User: Which surface of the target does this nanobody cover? The target is a translation elongation factor EFTu/EF1A C-terminal domain-containing protein from Variovorax beijingensis.

Target sequence: MPIAIIDFFDSNNGGRITPPYSGFRPKINVGGIHTSCFVESKEGEEVFNFGLKHKVSLRLIFPEIHTKTFVVGEDVELFEGSKLVGKGVIVDV

Starting nanobody: QVQLVESGGGLVQPGGSLRLSCAASGSFSSNGIEGWYRQAPGKQRELVAHILGDGSTLYADSVKGRFTISRDNAKNTVYLQMNSLKPEDTAVYYCNEFEWPSGYSPVSRSRVRVSWGQGTQVTVSS

The two are predicted to dock like this:
């Protein structure tokens, strides 16, 4: 299961008003592969507070999706609709 | 881009210990994450341990309680203390750094930069 380090963006940066809960379900873009996933804390956090880096698992809703871009060092973008709510990097696969 | 050079690998018997070192050509980024990865023949490279700027750590389940990552910022060096070594720990061990550039933001095109060492061989064999 891919692990990423993610920064989450508040509304001043075009993101969310409140921190996302662990287990929330954004769309992701990893090296041009777009899909939905559950984003869950690896550290037992209930919410992803802004201003911190978070270690998260990316649990794909559609596990049959091509994941050839899910490699260590690849960029990760998280979206809710058109809002970029988080950004980071794959650190384990 | 920082240059990373691993050392301390070698041949060791099961139950033995080794200490790996990763020397950086310059200071580690204050907003960076340093880590150790390993790759056994025919396997994918896997995370062993990370250390974040705040000193928090992450370990693979297979090494918890046996391996300890540490960082000495004054020496620009990251260490991996490996105790109770097993044959399944045999691999090439790579040091790395993930570096967040200044100005990393939603509007920025900046990307996290990754630097890798050349690797050091660890062989655990009776």
């Amino acid at each position: 299961m891919p692990i990423a380090i993610i920064d989450f963006f508040d509304s001043n940066n075009g993101g969310r008003i409140t921190p996302p809960y662990s287990g929330f379900r954004p769309k992701i873009n990893v090296g041009g592969i777009h899909t939905s996933c559950f984003v869950e804390s690896k550290e037992g956090e209930e919410v992803f507070n802004f201003g911190l880096k978070h270690k998260v698992s990316l649990r794909l809703i559609f596990p049959e999706i091509h994941t050839k871009t899910f490699v260590v060092g690849e960029d990760v973008e998280l979206f809710e609709g058109s809002k970029l709510v988080g950004k980071g990097v794959i650190v384990d696969v | 881009q920082v240059q990373l050079v691993e050392s301390g690998g070698g041949l060791v018997q099961p139950g033995g210990s080794l200490r790996l070192s990763c020397a950086a050509s310059g200071s580690f980024s204050s907003n960076g994450i340093e880590g150790w990865y390993r790759q056994a023949p025919g396997k994918q490279r896997e995370l062993v341990a990370h250390i974040l700027g705040d000193g928090s750590t992450l370990y693979a389940d297979s090494v918890k309680g046996r391996f300890t990552i540490s960082r000495d910022n004054a020496k620009n060096t990251v260490y991996l203390q490996m105790n109770s070594l097993k044959p399944e720990d045999t691999a090439v061990y790579y040091c790395n750094e993930f570096e967040w550039p200044s100005g990393y933001s939603p509007v920025s095109r900046s990307r996290v930069r990754v630097s890798w060492g050349q690797g050091t061989q660890v062989t655990v064999s009776s």

Reply: It covers mostly strands. Numbering each chain sequentially, the target offers a hydrophobic patch of I5, V72, V89 and V91, bordered by F9, lysines K53, K55 and K87, and acidic D7, E74, D75 and D92. All structures and binding effects here come from a model's assessment of the interface, not from measurement.

User: What does S105N do in the binder's CDR3?

Reply: S105 hydrogen-bonds through its backbone to target K87. The mutation is predicted to be neutral. Asparagine keeps that bond, which needs no particular side chain.

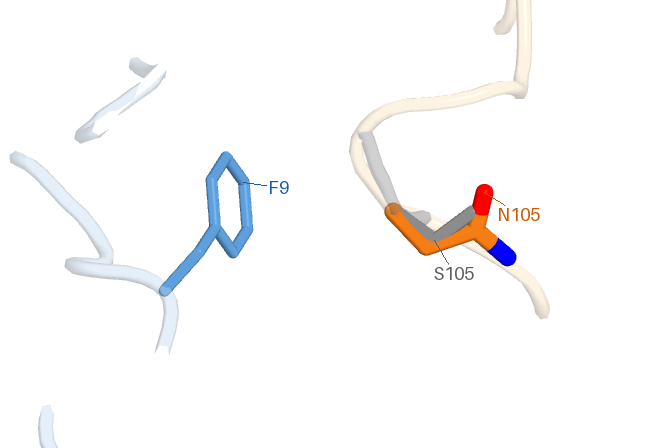
S105N near target F9, with the old side chain gray, the new one orange and target residues blue. Dashes in these pictures mark polar contacts in a single prediction; only those that persist from model to model count as bonds in the text.

User: And L52F with L58Y, in CDR2?

Reply: Both leucines rest against target K55. The modelled interaction gets much weaker, and no reliable pose emerges. Two added rings may crowd this edge, but there are no contacts to confirm it.

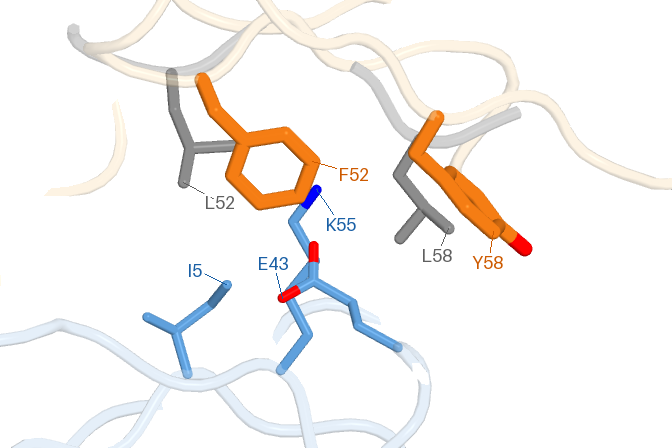
L52F and L58Y overlaid on the parent's pose, with target I5, E43 and K55.

User: What about L52F with R109T?

Reply: L52 touches target K55, while R109 in CDR3 has no lasting partner. The computed interaction is essentially unchanged. F52 reaches target I5 as well as K55, and T109 stays unengaged, so a ring can apparently fit at 52.

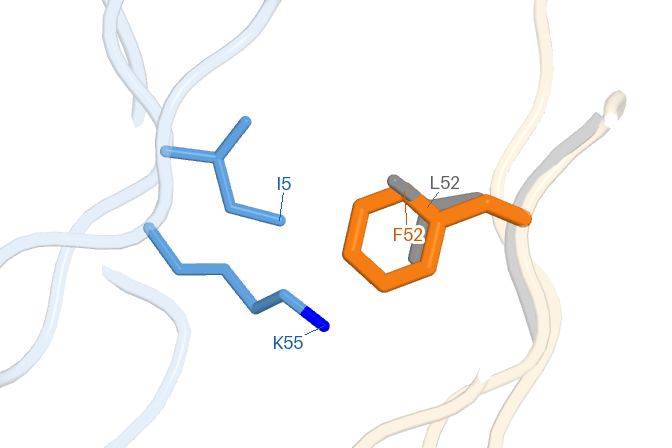
L52F beside target I5 and K55.

User: How do W100Y and V112M fare in CDR3?

Reply: W100 lies against target I5, K53 and V89 and hydrogen-bonds to D7; V112 sits on V89. The pair is computed to be unfavorable. Y100 only grazes D7 and K53, while M112 keeps V89 and adds a backbone bond to D75. Losing the broad indole is a plausible cause, though either mutation could contribute.

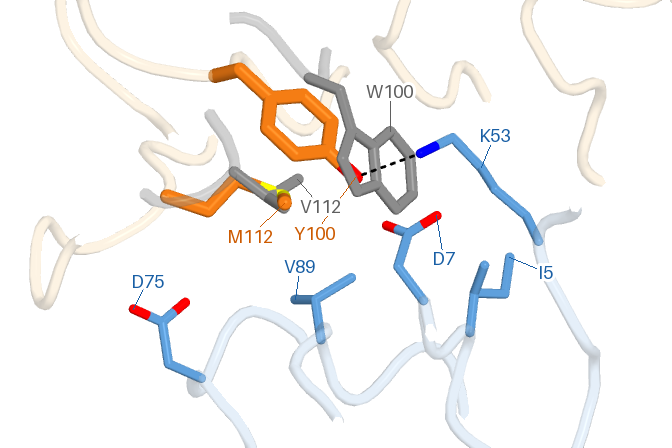
W100Y and V112M with target I5, D7, K53, D75 and V89.

User: What if S105I accompanies V112S?

Reply: S105 supplies the backbone bond to target K87, and V112 covers V89. This is a predicted loss. I105 keeps its bond, but S112 trades V89 for hydrogen bonds to D75, and binder Y104 loses target K87 and G88. Polar bonds may be poor compensation for hydrophobic packing here.

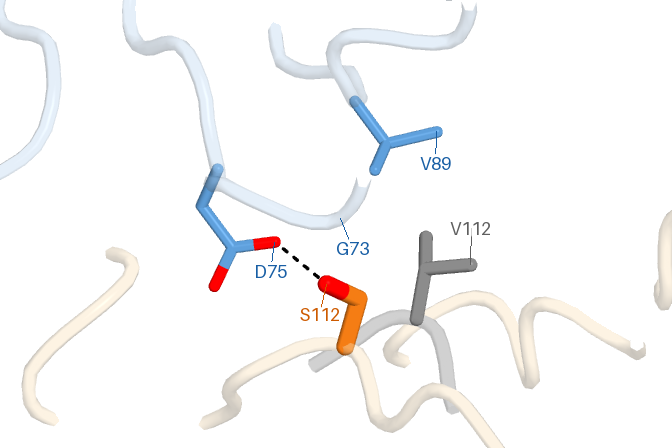
V112S with target G73, D75 and V89.

User: And S56Q with R111G?

Reply: S56 in CDR2 just brushes target K55; R111 in CDR3 forms salt bridges with E74 and D75. The modelled interaction gets weaker. The pose shifts, Q56 bonds to the backbone of target K53, and G111 holds nothing steadily. The missing charge pairing probably matters, although it isn't isolated.

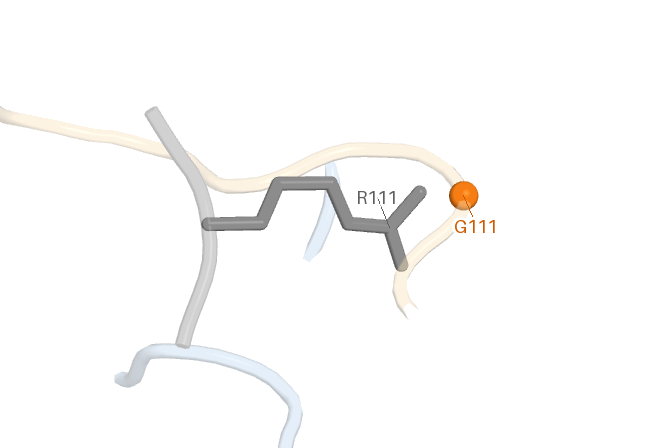
R111G, with the old binder overlaid on the new pose and no target residue near enough to draw.

User: What does V112G do alone?

Reply: It removes the side chain covering target V89, and is predicted to be strongly deleterious. G112 makes a backbone bond to D75, but binder W100 loses target I5, D7 and K53. Valine therefore seems to help seat the rest of CDR3.

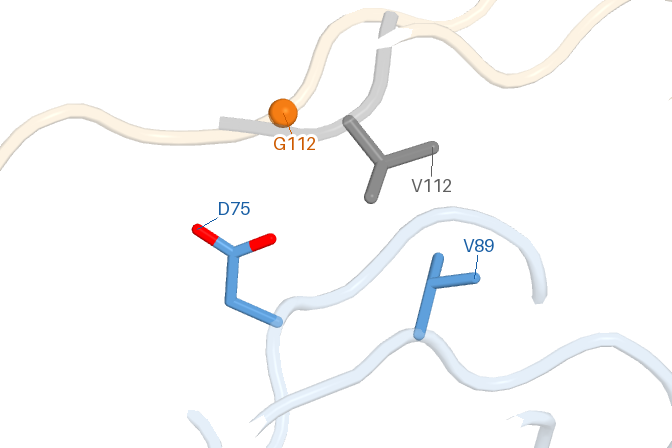
V112G with target D75 and V89.

User: What about T57W in CDR2?

Reply: T57 has only glancing contact with target K55. The predicted loss is large, and the model finds no convincing pose. The old contact doesn't explain this; the bulky indole may disturb the loop.

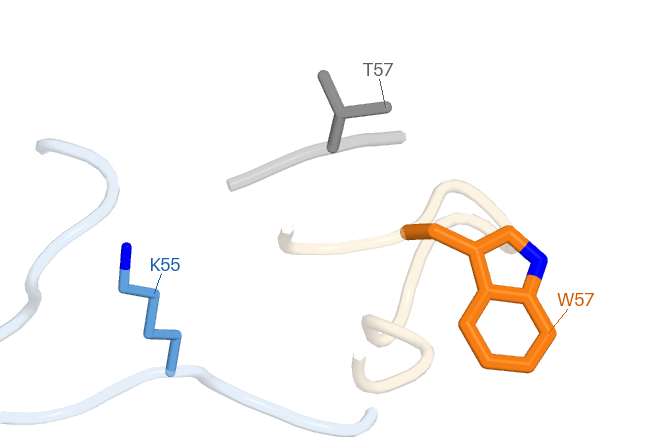
T57W near target K55.

User: And F98W in CDR3?

Reply: F98 sits among target V72, V89 and V91. Tryptophan is computed to be highly unfavorable, leaving the pose uncertain. The space between these valines probably suits a phenyl ring but not a larger one.

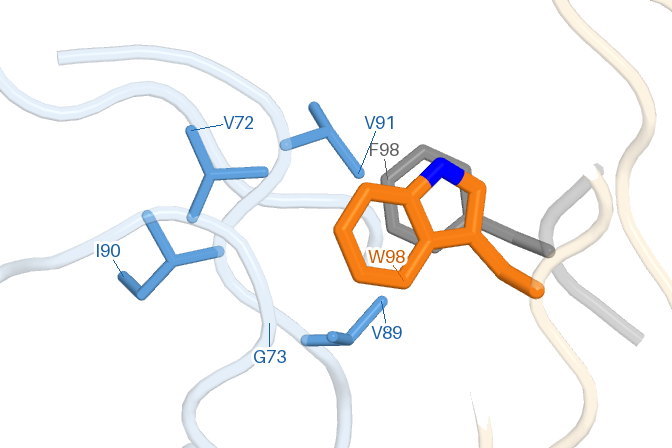
F98W with target V72, G73, V89, I90 and V91.

User: How does S105T with V107G compare?

Reply: S105 has its backbone bond to target K87, and neighboring V107 has no stable contact. The prediction is neutral. T105 preserves the bond, G107 stays free, and binder Y104 adds packing on target D7 and G88. Neither replaced side chain appears essential.

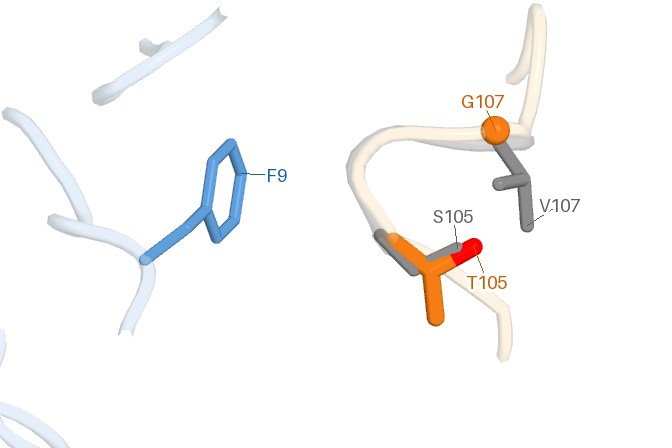
S105T and V107G near target F9.

User: What happens with P106A in CDR3?

Reply: P106 rests on target F9 and N13. The modelled interaction gets stronger, and this candidate becomes the parent. A106 keeps F9 and meets L84 in place of N13. Removing proline's ring may let the loop settle against these hydrophobic residues.

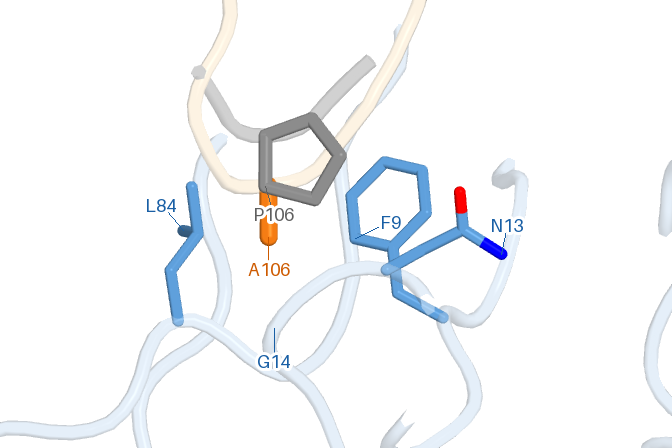
P106A with target F9, N13, G14 and L84.

User: On that parent, what about I33V with L58Y?

Reply: I33 in CDR1 touches target I5, and L58 touches K55. The pair is predicted to be beneficial, and both mutations carry forward. V33 and Y58 keep those partners, while binder L52 and T57 lose K55. The contacts don't explain the gain or say which mutation earns it, but Y58 is evidently acceptable in this setting, unlike in its earlier pairing with F52.

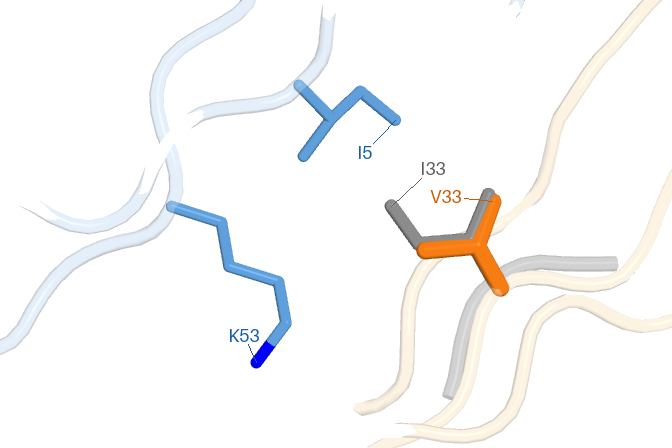
I33V with target I5 and K53.

User: And R111K?

Reply: R111 pairs with target E74 and D75. Lysine brings a predicted loss. It still lies against D75, but the salt bridges disappear, as do the backbone bonds from binder S105 and S108 to target K87. Charge alone seems insufficient; arginine's broad guanidinium likely spans the acids better.

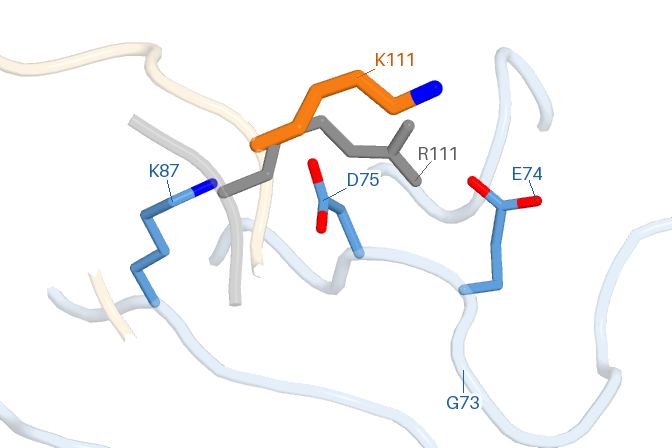
R111K with target G73, E74, D75 and K87.

User: What does Y104F do in CDR3?

Reply: Y104 packs against target D7 and K87 and hydrogen-bonds to the G88 backbone. The modelled interaction holds about steady, so the parent stays. F104 loses the bond but keeps the packing and adds F9, suggesting the hydroxyl is dispensable.

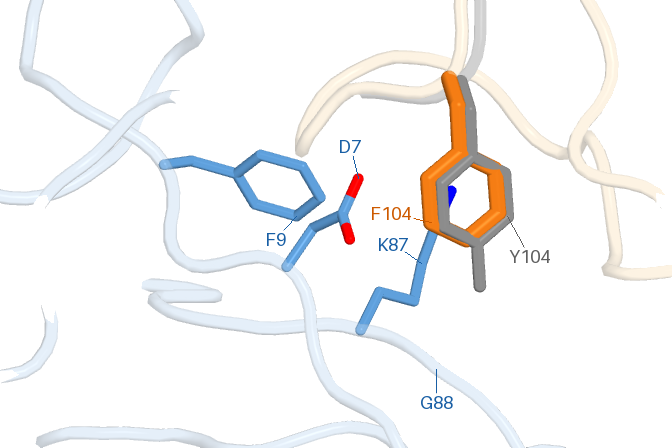
Y104F with target D7, F9, K87 and G88.

User: And Y104W with A106V?

Reply: Y104 contacts target D7, K87 and G88; A106 in this parent touches F9, G14 and L84. The modelled interaction becomes far weaker. W104 meets F9 and K87 but loses D7 and G88, V106 adds N13, and binder S105 loses its bond to K87. Enlarging both residues may displace the loop, though their shares are unknown.

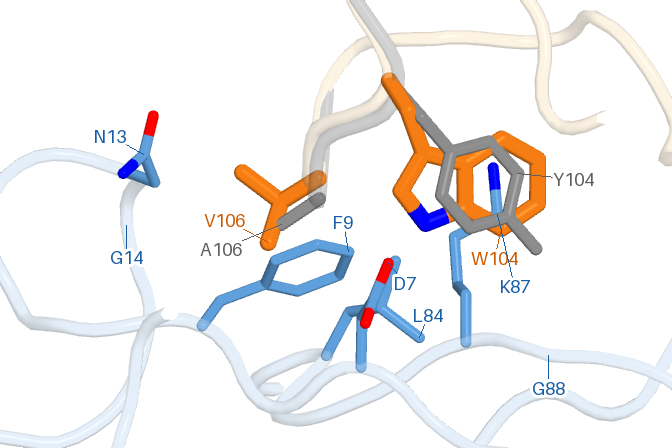
Y104W and A106V with target D7, F9, N13, G14, L84, K87 and G88.

User: What about Y104S?

Reply: This removes the ring lying against target D7 and K87 and its bond to G88, and is predicted to be deleterious. S104 only skims F9 and N13. Binder S105 loses K87, and A106 loses F9 and G14, so the ring probably supports its neighbors too.

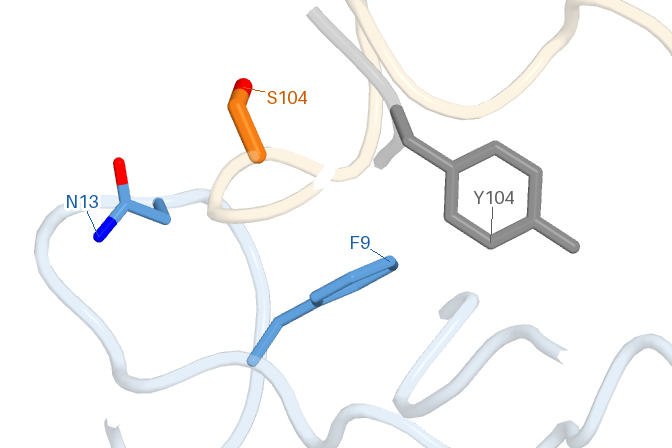
Y104S near target F9 and N13, with the old binder overlaid on the new pose.

User: How does L52Y fare?

Reply: In this parent, L52 has no consistent target contact. Tyrosine is computed to be favorable and joins the parent. Y52 packs against target I5 and K53 and hydrogen-bonds to K55. Phenylalanine gave no gain earlier, so the hydroxyl may matter, although those candidates differed elsewhere too.

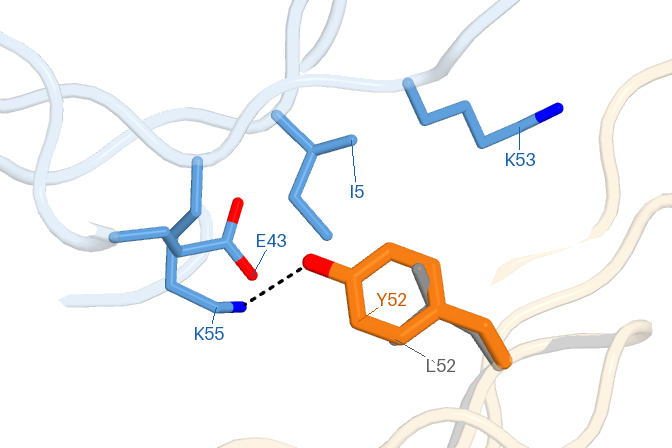
L52Y with target I5, E43, K53 and K55.

User: And Y104L with R111Y?

Reply: Y104 now contacts target K87 and the G88 backbone, while R111 bridges E74 and D75. The result is a predicted loss. L104 packs against D7, F9 and K87 without the G88 bond; Y111 touches D75 and K87 and bonds to E77. These contacts may not repay the lost salt bridges, but the leucine could also be responsible.

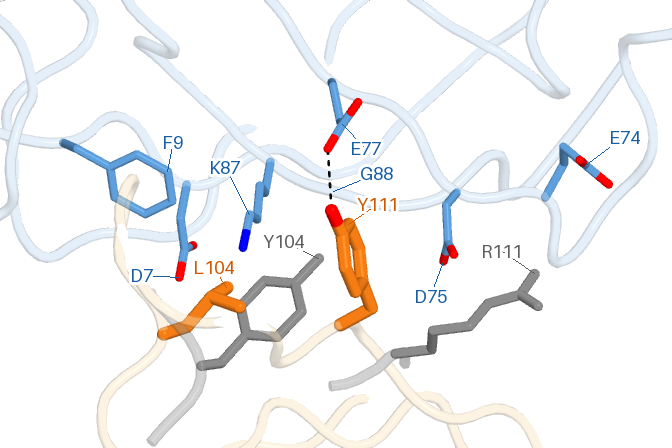
Y104L and R111Y with target D7, F9, E74, D75, E77, K87 and G88.

User: Which design comes out best overall?

Reply: The one carrying P106A, I33V, L58Y and L52Y. Its modelled interaction is much stronger than the starting nanobody's, with a confidently predicted interface.

Final sequence: QVQLVESGGGLVQPGGSLRLSCAASGSFSSNGVEGWYRQAPGKQRELVAHIYGDGSTYYADSVKGRFTISRDNAKNTVYLQMNSLKPEDTAVYYCNEFEWPSGYSAVSRSRVRVSWGQGTQVTVSS

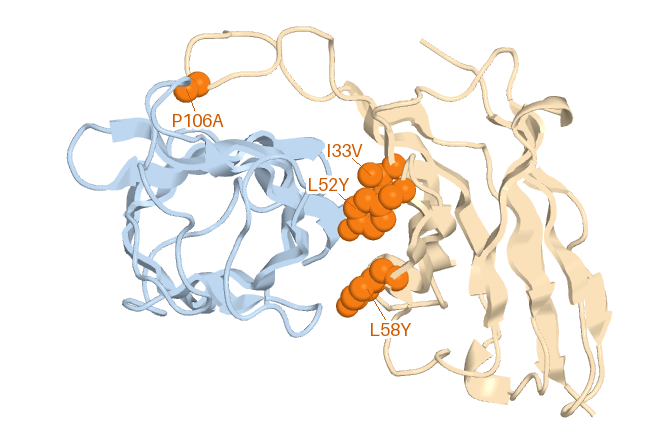
The final complex, with the target pale blue, the binder pale orange and side chains differing from the start as orange spheres.

User: So what does this target want from a binder?

Reply: The predictions favor well-fitted hydrophobic cover of target I5, V72, V89 and V91, supplied by binder F98, W100 and V112, with V33 alongside. Framework Y37, L47 and W116 extend the contact over target V91, D92 and V72, though none was varied.

At the edges, they favor arginine at binder 111 for target E74 and D75, tyrosine or phenylalanine at 104 against K87, and a small alanine at 106 beside F9 and L84. Tyrosine at 52 suits the target's K53 and K55, offering a ring for lysine's hydrocarbon stem and a hydroxyl for its amine; Y58 is favored together with V33. Binder 105 contributes through its backbone and tolerates asparagine or threonine.

They argue against tryptophan at binder 57 or 98, enlarging 104 and 106 together, stripping 104 or 112 down to a tiny residue, and replacing R111, even with lysine.